# Shaping an antibody interface against an HNH endonuclease

The target is an HNH endonuclease from Bacillota, possibly one domain of a larger protein. The site combines helical surface with loops, including the chain's C-terminal tail.

Target sequence: MENPLHGETTEYNDNRVSLYVGQNGKCSITGEQLQISNMETHHKVSRKDGGKDEYKNLTLIILDIHKLIHAVTEEVVQKYMNKVRKFIDAKNLIKLNKLRNLVGNCELYID

Starting antibody Fv: VH: QVQLVQSGAEVKKPGASVKVSCKASGYTFTYYSINWVRQAPGQGLEWMGLIRPYNGNTNYAQKLQGRVTMTTDTSTSTAYMELRSLRSDDTAVYYCARLDVNSGLDYWGQGTLVTVSS VL: DIQMTQSPSSLSASVGDRVTITCKASQNINDYLGWYQQKPGKAPKRLIYSASTLQSGVPSRFSGSGSGTEFTLTISNLQPEDFATYYCQQYYRTPPTFGQGTKLEIK

In silico complex, binder last:
């Protein structure tokens, strides 16, 4: 994504471009192709909790993963996990759960 | 090559405890849960529980809750299952198996016979 | 818990026969179902996963079908080494659960 978001810092927009290149245009969790319509820039530590716009605190993910990071009810977890489960393996489930822990949510298990 | 190797057969008296080991090799141990499944003579497969080595989290079958403890040692890639207060109906072959969330229990240990007799 | 009901409990057949084994889930499990073969004194061996995907190294005379709540294992052209006990197992939700098994015996 080479198009900056209006109202965001230069650091934020520069880091979005760098992440896109560094992730080969793919979701950092599922490896699915990022598109303008489904791409989310996620703060690992939220701005509310003091997170900054530095490269190490940002990651690019698809919307369904963003929903899973913040999901707290079983119904919402099941809905979005069903959409992405075929792309989830043991390694990237651990990555998803690290992002959930950073926002204060319990780990998910497919088991 | 993925391999799960279990400890040897055990003979125990009622009321004792048994601890079965399962040493994993050929994959990243912390990436897969280890499931324990037992099979009494002539019977089907009974899931006992699982442990996730990456964080030590467990789930136990309800009928075994309070009698079973599952642990891991990630430095040796080894899972353990301890069953306490043994009864004669705990006589079974005990298996460990690795779970892949999209393909199921893909690799199994060779089994450990535990015999509980007076 | 998701209950898996397997039928038949036992089956007699001859070499060369075609047999089917059915597994029913108490609720939808999509395609998260595996089929296992077990011979006496041995650990179960996975034959099929994702309801219909054949494990590498398993002969093509084994096939699986179904989704949702009903699943079938078919063994064509039975061979002497196929006489064993077969289990289905769901891995859709914890606790993973097994069917009670189908013993396939030589007639």
């Amino acid at each position: 994504m080479e198009n900056p978001l209006h109202g965001e810092t230069t650091e934020y927009n520069d880091n979005r471009v760098s992440l896109y290149v560094g992730q080969n245009g793919k979701c950092s969790i599922t490896g699915e192709q990022l598109q303008i319509s489904n791409m989310e820039t996620h703060h690992k530590v939220s701005r509310k909790d003091g997170g900054k716009d530095e490269y190490k605190n940002l990651t690019l993910i698809i919307l369904d993963i963003h929903k899973l990071i913040h999901a707290v009810t079983e119904e919402v977890v099941q809905k979005y996990m069903n959409k992405v489960r075929k792309f989830i393996d043991a390694k990237n489930l651990i990555k998803l759960n690290k992002l959930r822990n950073l926002v204060g949510n319990c780990e998910l298990y497919i088991d | 090559q993925v391999q799960l190797v279990q400890s040897g057969a055990e003979v125990k008296k009622p009321g004792a405890s048994v601890k079965v080991s399962c040493k994993a090799s050929g994959y990243t141990f912390t990436y897969y849960s280890i499931n324990w499944v037992r099979q009494a003579p002539g019977q089907g497969l009974e899931w006992m529980g699982l442990i996730r080595p990456y964080n030590g989290n467990t789930n136990y079958a309800q009928k075994l809750q309070g009698r079973v403890t599952m642990t891991t040692d990630t430095s040796t890639s080894t899972a353990y299952m301890e069953l306490r207060s043994l009864r004669s109906d705990d006589t079974a072959v005990y298996y460990c198996a690795r779970l892949d969330v999209n393909s199921g229990l893909d690799y199994w240990g060779q089994g450990t016979l535990v015999t509980v007799s007076s | 818990d998701i209950q898996m009901t397997q039928s038949p409990s036992s089956l007699s057949a001859s070499v060369g026969d075609r047999v089917t084994i059915t597994c029913k889930a108490s609720q939808n499990i999509n395609d998260y179902l595996g089929w296992y073969q077990q011979k006496p004194g041995k650990a179960p061996k996975r034959l099929i996963y994702s309801a219909s995907t054949l494990q590498s190294g398993v002969p093509s005379r084994f096939s699986g079908s179904g989704s949702g709540t009903e699943f079938t294992l078919t063994i064509s052209n039975l061979q002497p080494e196929d006489f064993a006990t077969y289990y289905c197992q769901q891995y859709y939700r914890t606790p993973p659960t097994f069917g009670q098994g189908t013993k396939l015996e030589i007639k």

H: marks the binder's heavy chain and L: its light chain; unprefixed residues belong to the target. Numbering is sequential along each chain. All structures and binding effects here are predicted by computation, not measured in a laboratory. Each mutant is built on and compared with the reference, the best design so far.

## The helical face around Arg85 and Lys91

Mutant 1 is L:p.Asn30Thr + L:p.Tyr91Glu. L:Asn30 has no steady contact, while L:Tyr91 shares a backbone hydrogen bond with Arg85. Following these changes, the binder is expected to bind much less tightly, and no reliable complex emerges. Glutamate keeps the backbone atoms, but the ring may help position them.

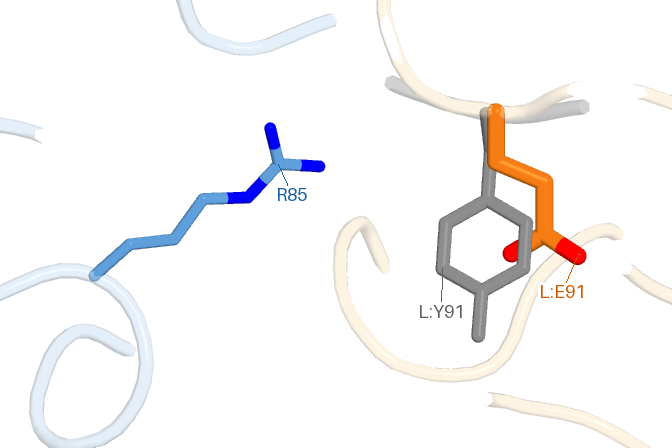
L:p.Tyr91Glu near Arg85, overlaid on the reference pose, with the old side chain gray, the new one orange and target residues blue. These views use one predicted model apiece and draw its polar contacts as dashes; only those that persist from model to model count as bonds in the text.

Mutant 2 is H:p.Tyr31Glu + H:p.Arg52Lys + H:p.Val101Ile. H:Tyr31 rests on Lys91 and Ile94. H:Arg52 lies against Tyr109 and Asp111, forming a salt bridge with the latter. H:Val101 meets Ile110 and Asp111 and shares a backbone hydrogen bond with Arg85. Compared with the reference, this set is predicted to reduce affinity sharply. Its placement is uncertain. Glutamate offers little nonpolar surface, lysine lacks arginine's flat guanidinium group, and isoleucine adds bulk; any could matter.

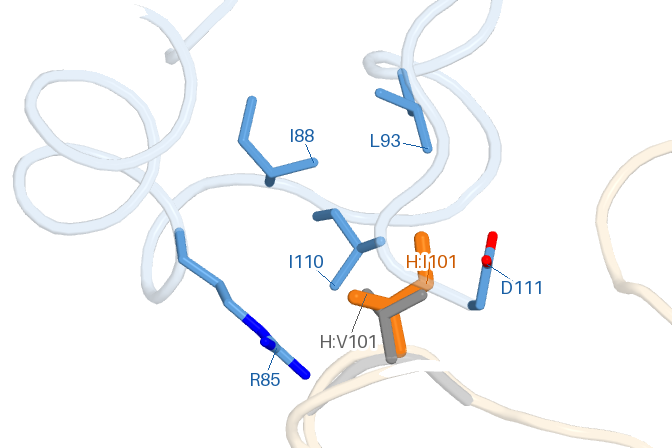
H:p.Val101Ile overlaid on the reference pose, near Arg85, Ile110 and Asp111.

Mutant 3 is H:p.Tyr31Trp + L:p.Tyr32Trp. The first tyrosine covers Lys91 and Ile94, the second Arg85 and Lys86. Against the reference, the pair likely loses heavily on binding, and its docking is unresolved. Both positions stay aromatic, so ring size or shape may matter.

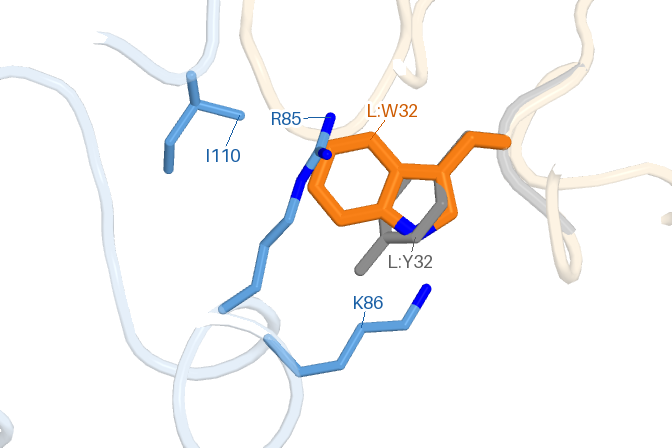
L:p.Tyr32Trp overlaid on the reference pose, near Arg85 and Lys86.

Mutant 4 is H:p.Tyr32His + L:p.Asp31Ser + L:p.Tyr32Asp. H:Tyr32 grazes Ala90, L:Asp31 forms a salt bridge with Lys86, and L:Tyr32 lies against Arg85 and Lys86. These changes greatly weaken predicted binding, leaving no dependable arrangement. Moving the negative charge along by one residue probably cannot replace both the bridge and the ring.

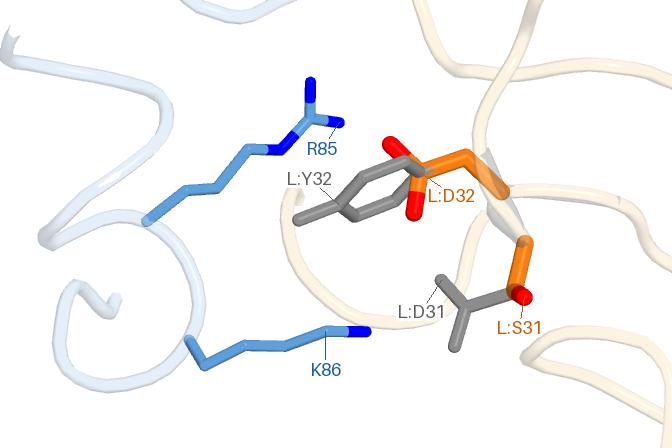
L:p.Tyr32Asp and L:p.Asp31Ser overlaid on the reference pose, near Arg85 and Lys86.

## The tail at Asp111 and the neighbouring helix

Mutant 5 is H:p.Leu50Tyr + H:p.Arg52Leu + H:p.Asn57Lys. H:Leu50 brushes Asp111, H:Arg52 bridges to it, and H:Asn57 brushes Tyr109. After these changes, the binder is modelled to hold on far more loosely than the reference, without a clear binding mode. Leucine cannot form the salt bridge, a plausible contributor.

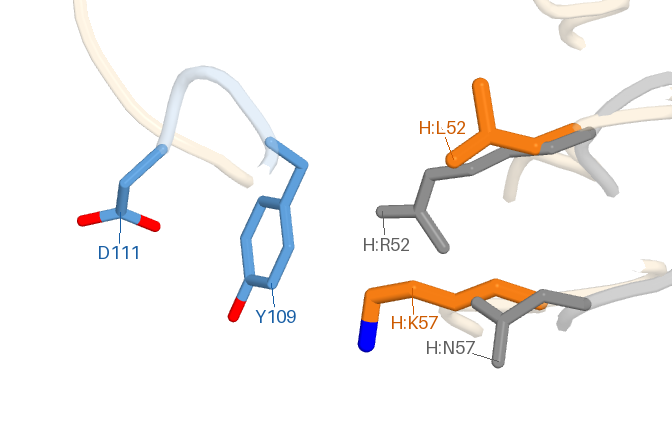
H:p.Arg52Leu and H:p.Asn57Lys near Tyr109 and Asp111.

Mutant 6 is H:p.Thr30Tyr + H:p.Tyr31Phe + L:p.Thr94Ser. H:Thr30 just reaches Ile94, H:Tyr31 rests on Lys91 and Ile94, and L:Thr94 skims Asp111. Following these changes, the binder is expected to bind more tightly, and it becomes the reference.

H:Phe31 keeps the earlier contacts and adds Ala90, L:Ser94 hydrogen-bonds to the backbone of Asp111, and H:Tyr30 remains marginal. Phenylalanine plausibly suits the nonpolar patch formed by alanine, isoleucine and the lysine's carbon chain. The smaller serine may approach the tail more easily. Neither effect is isolated.

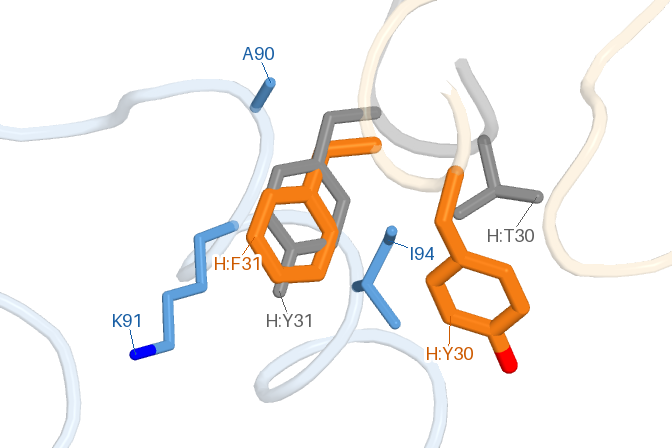
H:p.Tyr31Phe and H:p.Thr30Tyr near Ala90, Lys91 and Ile94.

Mutant 7 is H:p.Arg52Met + H:p.Val101Asn. H:Arg52 pairs with Asp111, and H:Val101 nestles among Ile88, Ile110 and Asp111. Compared with the reference, the pair is predicted to cut affinity steeply. The complex is poorly defined, perhaps because a charge pair disappears while a polar amide enters largely hydrophobic surroundings.

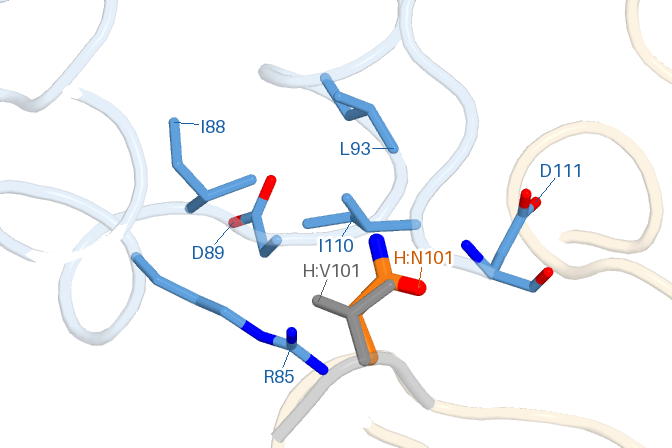
H:p.Val101Asn overlaid on the reference pose, near Arg85, Ile88, Ile110 and Asp111.

Mutant 8 is H:p.Leu99Ile + L:p.Ser50Ile. H:Leu99 sits against Asp111, and L:Ser50 scarcely reaches Lys86. Against the reference, this mutant likely loses by a wide margin and cannot be placed reliably. Branching next to the backbone could alter the H:99 fit, or L:Ile50 could crowd its neighbours.

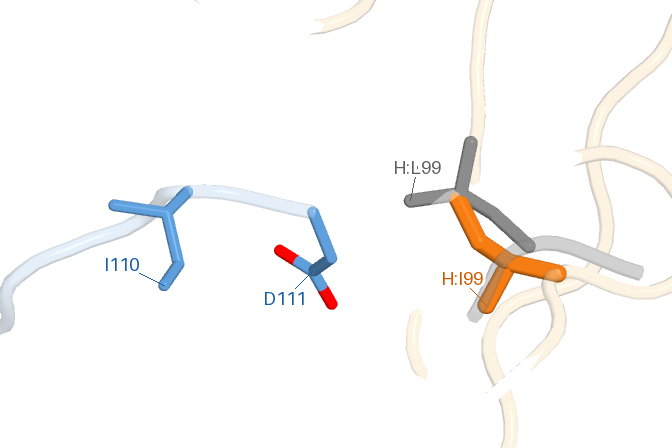
H:p.Leu99Ile overlaid on the reference pose, near Ile110 and Asp111.

## Side chains facing Lys86, Ala90 and Tyr109

Mutant 9 is H:p.Asn57Met + L:p.Tyr32Asp. H:Asn57 now rests on Tyr109, and L:Tyr32 on Arg85 and Lys86. The changes severely weaken computed binding, and the orientation is uncertain. As in mutant 4, an acid beside basic residues seems a poor substitute for broad ring contact.

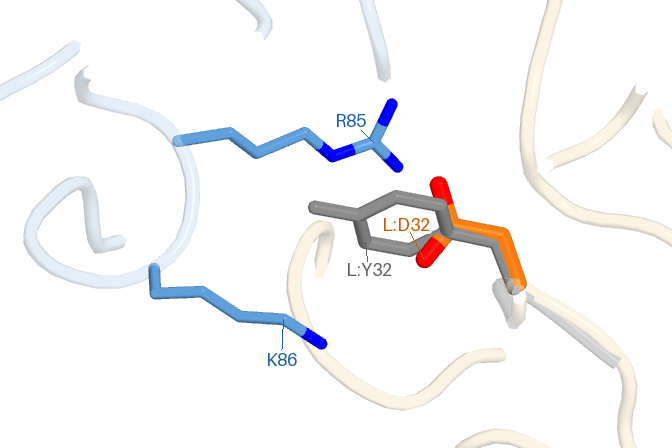
L:p.Tyr32Asp overlaid on the reference pose, near Arg85 and Lys86.

Mutant 10 is H:p.Phe31Trp + L:p.Tyr32Gln. H:Phe31 covers Ala90, Lys91 and Ile94, while L:Tyr32 covers Arg85 and Lys86. After these changes, the binder's predicted hold is much looser than the reference's, with no trustworthy geometry. Tryptophan may be too large, and glutamine offers no aromatic face to the cations.

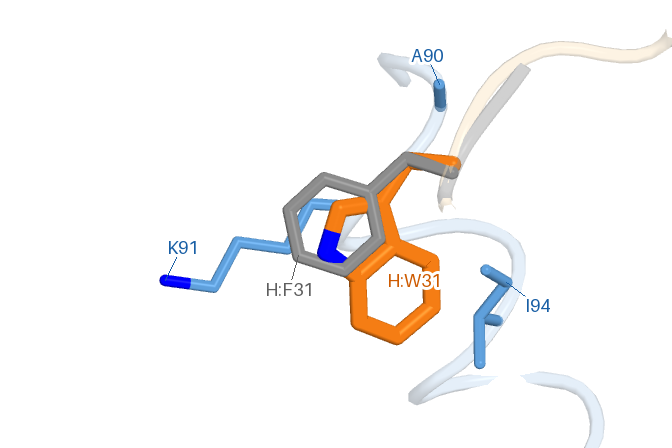
H:p.Phe31Trp overlaid on the reference pose, near Ala90, Lys91 and Ile94.

Mutant 11, H:p.Phe31Lys + L:p.Tyr32Phe, replaces the same rings over Lys91 and Arg85. Following these changes, the binder is expected to bind far less tightly, and its docking stays unsettled. H:Lys31 could repel Lys91, so this says little about whether L:Tyr32 needs its hydroxyl.

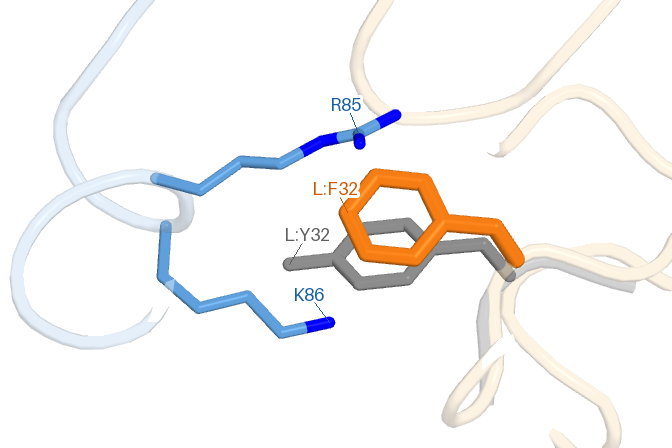
L:p.Tyr32Phe overlaid on the reference pose, near Arg85 and Lys86.

Mutant 12 is H:p.Ser33Arg + H:p.Asn57Arg. H:Ser33 lightly touches Asp111, and H:Asn57 lies against Tyr109. Compared with the reference, the pair is predicted to reduce affinity greatly. No convincing complex forms. Although the tail is acidic, added arginines may crowd or repel H:Arg52.

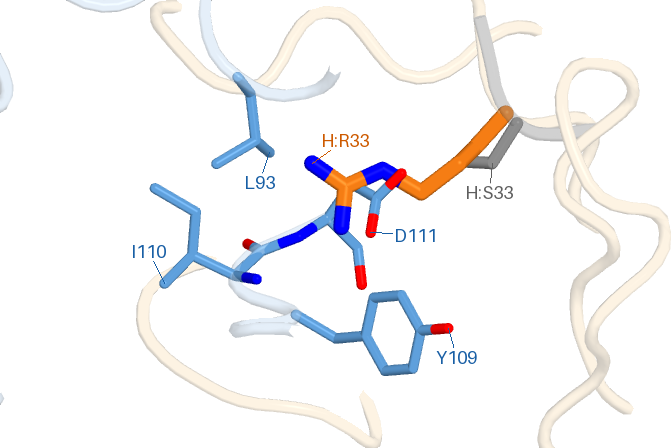
H:p.Ser33Arg overlaid on the reference pose, near Leu93, Tyr109, Ile110 and Asp111.

Mutant 13 is H:p.Asn57His + L:p.Asn30Leu. H:Asn57 rests on Tyr109, and L:Asn30 only grazes Asn82. Against the reference, this pair likely wins on binding, and it is carried forward as the new reference.

H:His57 keeps the Tyr109 contact, and L:Leu30 settles against Asn82. A hydrogen bond to the Asp111 backbone is gained by H:Arg52 and lost by L:Ser94. A compact ring may suit Tyr109 better than the long lysine, methionine and arginine chains do, and leucine may cover more of the helix. The credit cannot be divided.

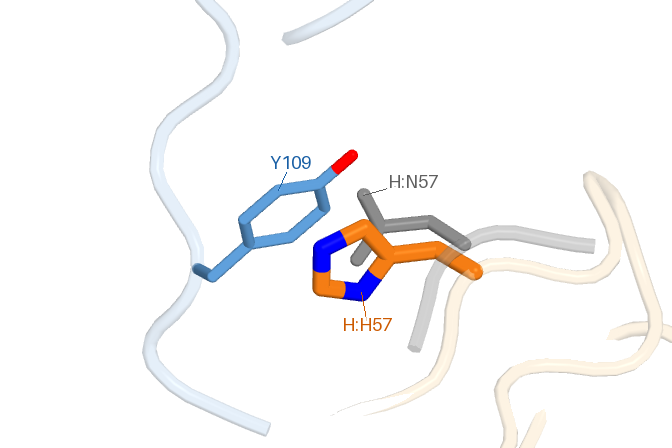
H:p.Asn57His beside Tyr109.

Mutant 14 is H:p.Phe31Met + H:p.Ser33Leu + L:p.Tyr32Ile. H:Phe31 spans Ala90, Lys91 and Ile94, H:Ser33 skims Asp111, and L:Tyr32 spans Arg85 and Lys86. The set strongly weakens predicted binding and gives no dependable placement. Hydrophobicity alone may not replace flat rings, and H:33 may lack room for leucine.

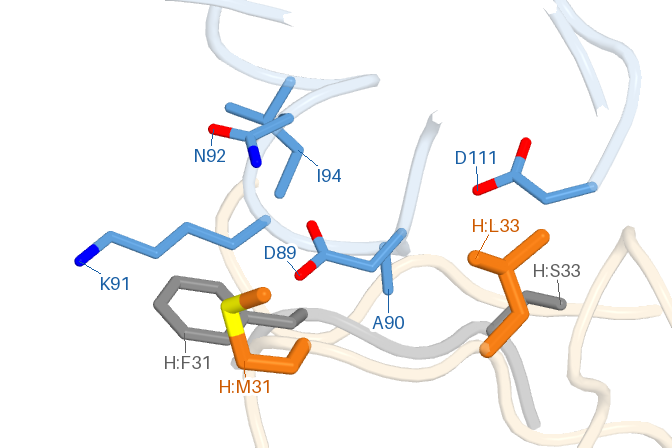
H:p.Phe31Met and H:p.Ser33Leu overlaid on the reference pose, near Ala90, Lys91, Ile94 and Asp111.

## The polar edge at Gln78 and Asn82

Mutant 15 is H:p.Arg52Thr + L:p.Tyr32Leu + L:p.Tyr92Trp. H:Arg52 grips Asp111, and L:Tyr32 lies on Arg85 and Lys86. L:Tyr92 hydrogen-bonds to Gln78 and Asn82 and shares a backbone bond with Arg85. After these changes, the binder is computed to hold on much more loosely than the reference, in no well-defined position. Losing the charge, the ring or the hydroxyl could each contribute.

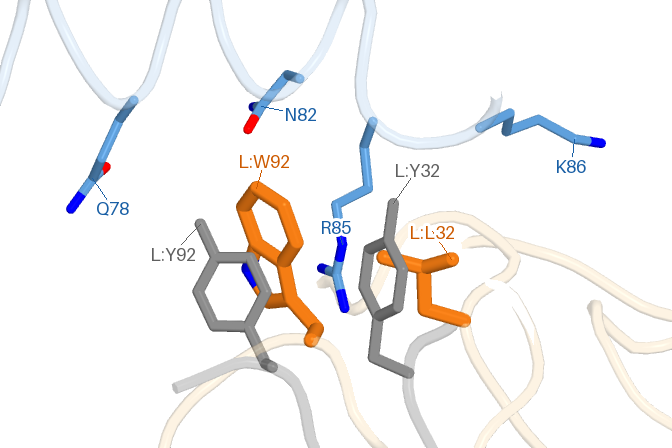
L:p.Tyr92Trp and L:p.Tyr32Leu near Gln78, Asn82, Arg85 and Lys86.

Mutant 16 is H:p.Leu99Gly + L:p.Tyr92Phe. H:Leu99 sits against Asp111, and L:Tyr92 bonds to Gln78, Asn82 and Arg85. Following these changes, the binder is expected to bind far less tightly.

The modelled binder shifts. H:Gly99 has no steady contact, and L:Phe92 keeps only the backbone bond with Arg85. H:Phe31 leaves Ala90, while H:Arg52 loses both its packing against Asp111 and its bond to that residue's backbone. The leucine side chain and tyrosine hydroxyl may therefore help align the wider interface.

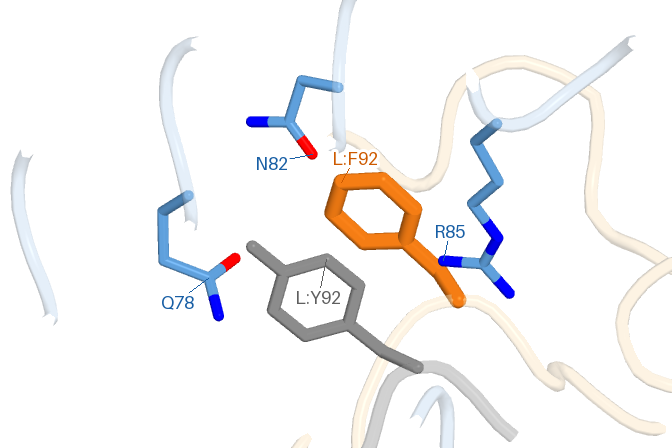
L:p.Tyr92Phe near Gln78, Asn82 and Arg85.

Mutant 17 is H:p.Tyr32Gly + L:p.Tyr32Ser + L:p.Tyr92Phe. These tyrosines meet Ala90, the Arg85–Lys86 pair and the Gln78–Asn82 edge, respectively. Compared with the reference, the set is predicted to lower affinity drastically, leaving the complex unresolved. Small side chains probably leave gaps, and phenylalanine again lacks the hydroxyl.

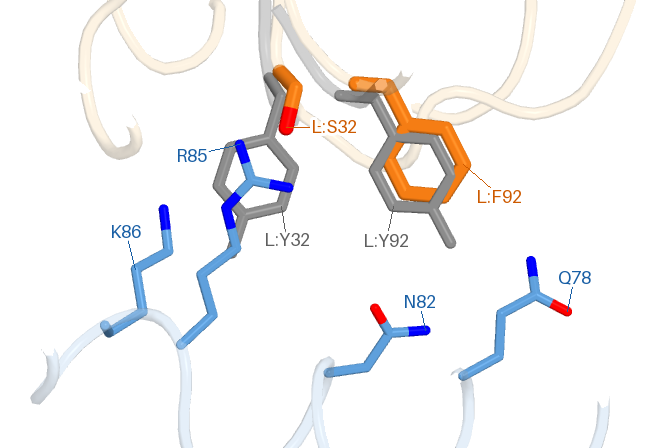
L:p.Tyr92Phe and L:p.Tyr32Ser overlaid on the reference pose, near Gln78, Asn82, Arg85 and Lys86.

## What this target wants from a binder

The best design is mutant 13, which carries H:p.Thr30Tyr + H:p.Tyr31Phe + H:p.Asn57His + L:p.Asn30Leu + L:p.Thr94Ser. It is predicted to bind more tightly than the starting Fv, and its modelled interface is moderately confident.

Final sequence: VH: QVQLVQSGAEVKKPGASVKVSCKASGYTFYFYSINWVRQAPGQGLEWMGLIRPYNGHTNYAQKLQGRVTMTTDTSTSTAYMELRSLRSDDTAVYYCARLDVNSGLDYWGQGTLVTVSS VL: DIQMTQSPSSLSASVGDRVTITCKASQNILDYLGWYQQKPGKAPKRLIYSASTLQSGVPSRFSGSGSGTEFTLTISNLQPEDFATYYCQQYYRSPPTFGQGTKLEIK

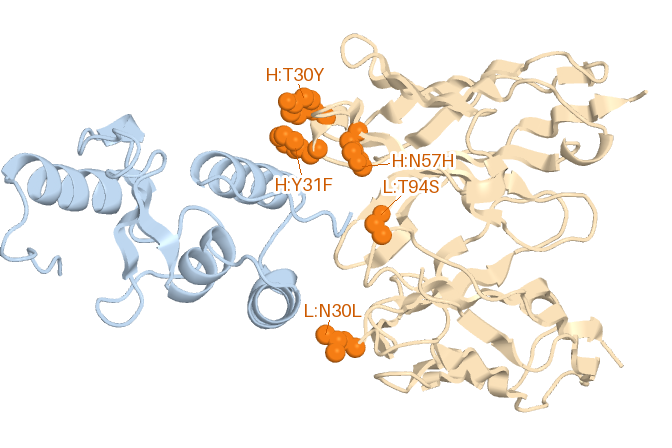
The final complex, with the target pale blue, the binder pale orange and side chains that differ from the start as orange spheres.

Every mutant combines changes, so single-position preferences are inferences. At the tail, the predictions favor arginine at H:52 for Asp111, supported by hydrophobic H:Leu99 and H:Val101, a small residue at H:33 and compact H:His57 against Tyr109. Over Ala90, Lys91 and Ile94, they favor a single aromatic ring at H:31, phenylalanine in the best design.

Around Arg85 and Lys86, they favor the ring of L:Tyr32, the charge of L:Asp31 and the backbone bonding of L:Tyr91 and H:Val101. Toward Gln78 and Asn82, they favor hydrogen-bonding L:Tyr92 beside nonpolar L:Leu30. H:Tyr54 with Glu107, H:Asn55 with Tyr109, H:Asn102 with Arg85 and Ile88, and L:Arg93 with Glu74 also carry the modelled interface, but are never varied.

The predictions argue against replacing H:Arg52, L:Tyr32 or L:Tyr92, putting charge or tryptophan at H:31, and adding bulk at H:33. They favor keeping the central contacts intact while refining the packing around them.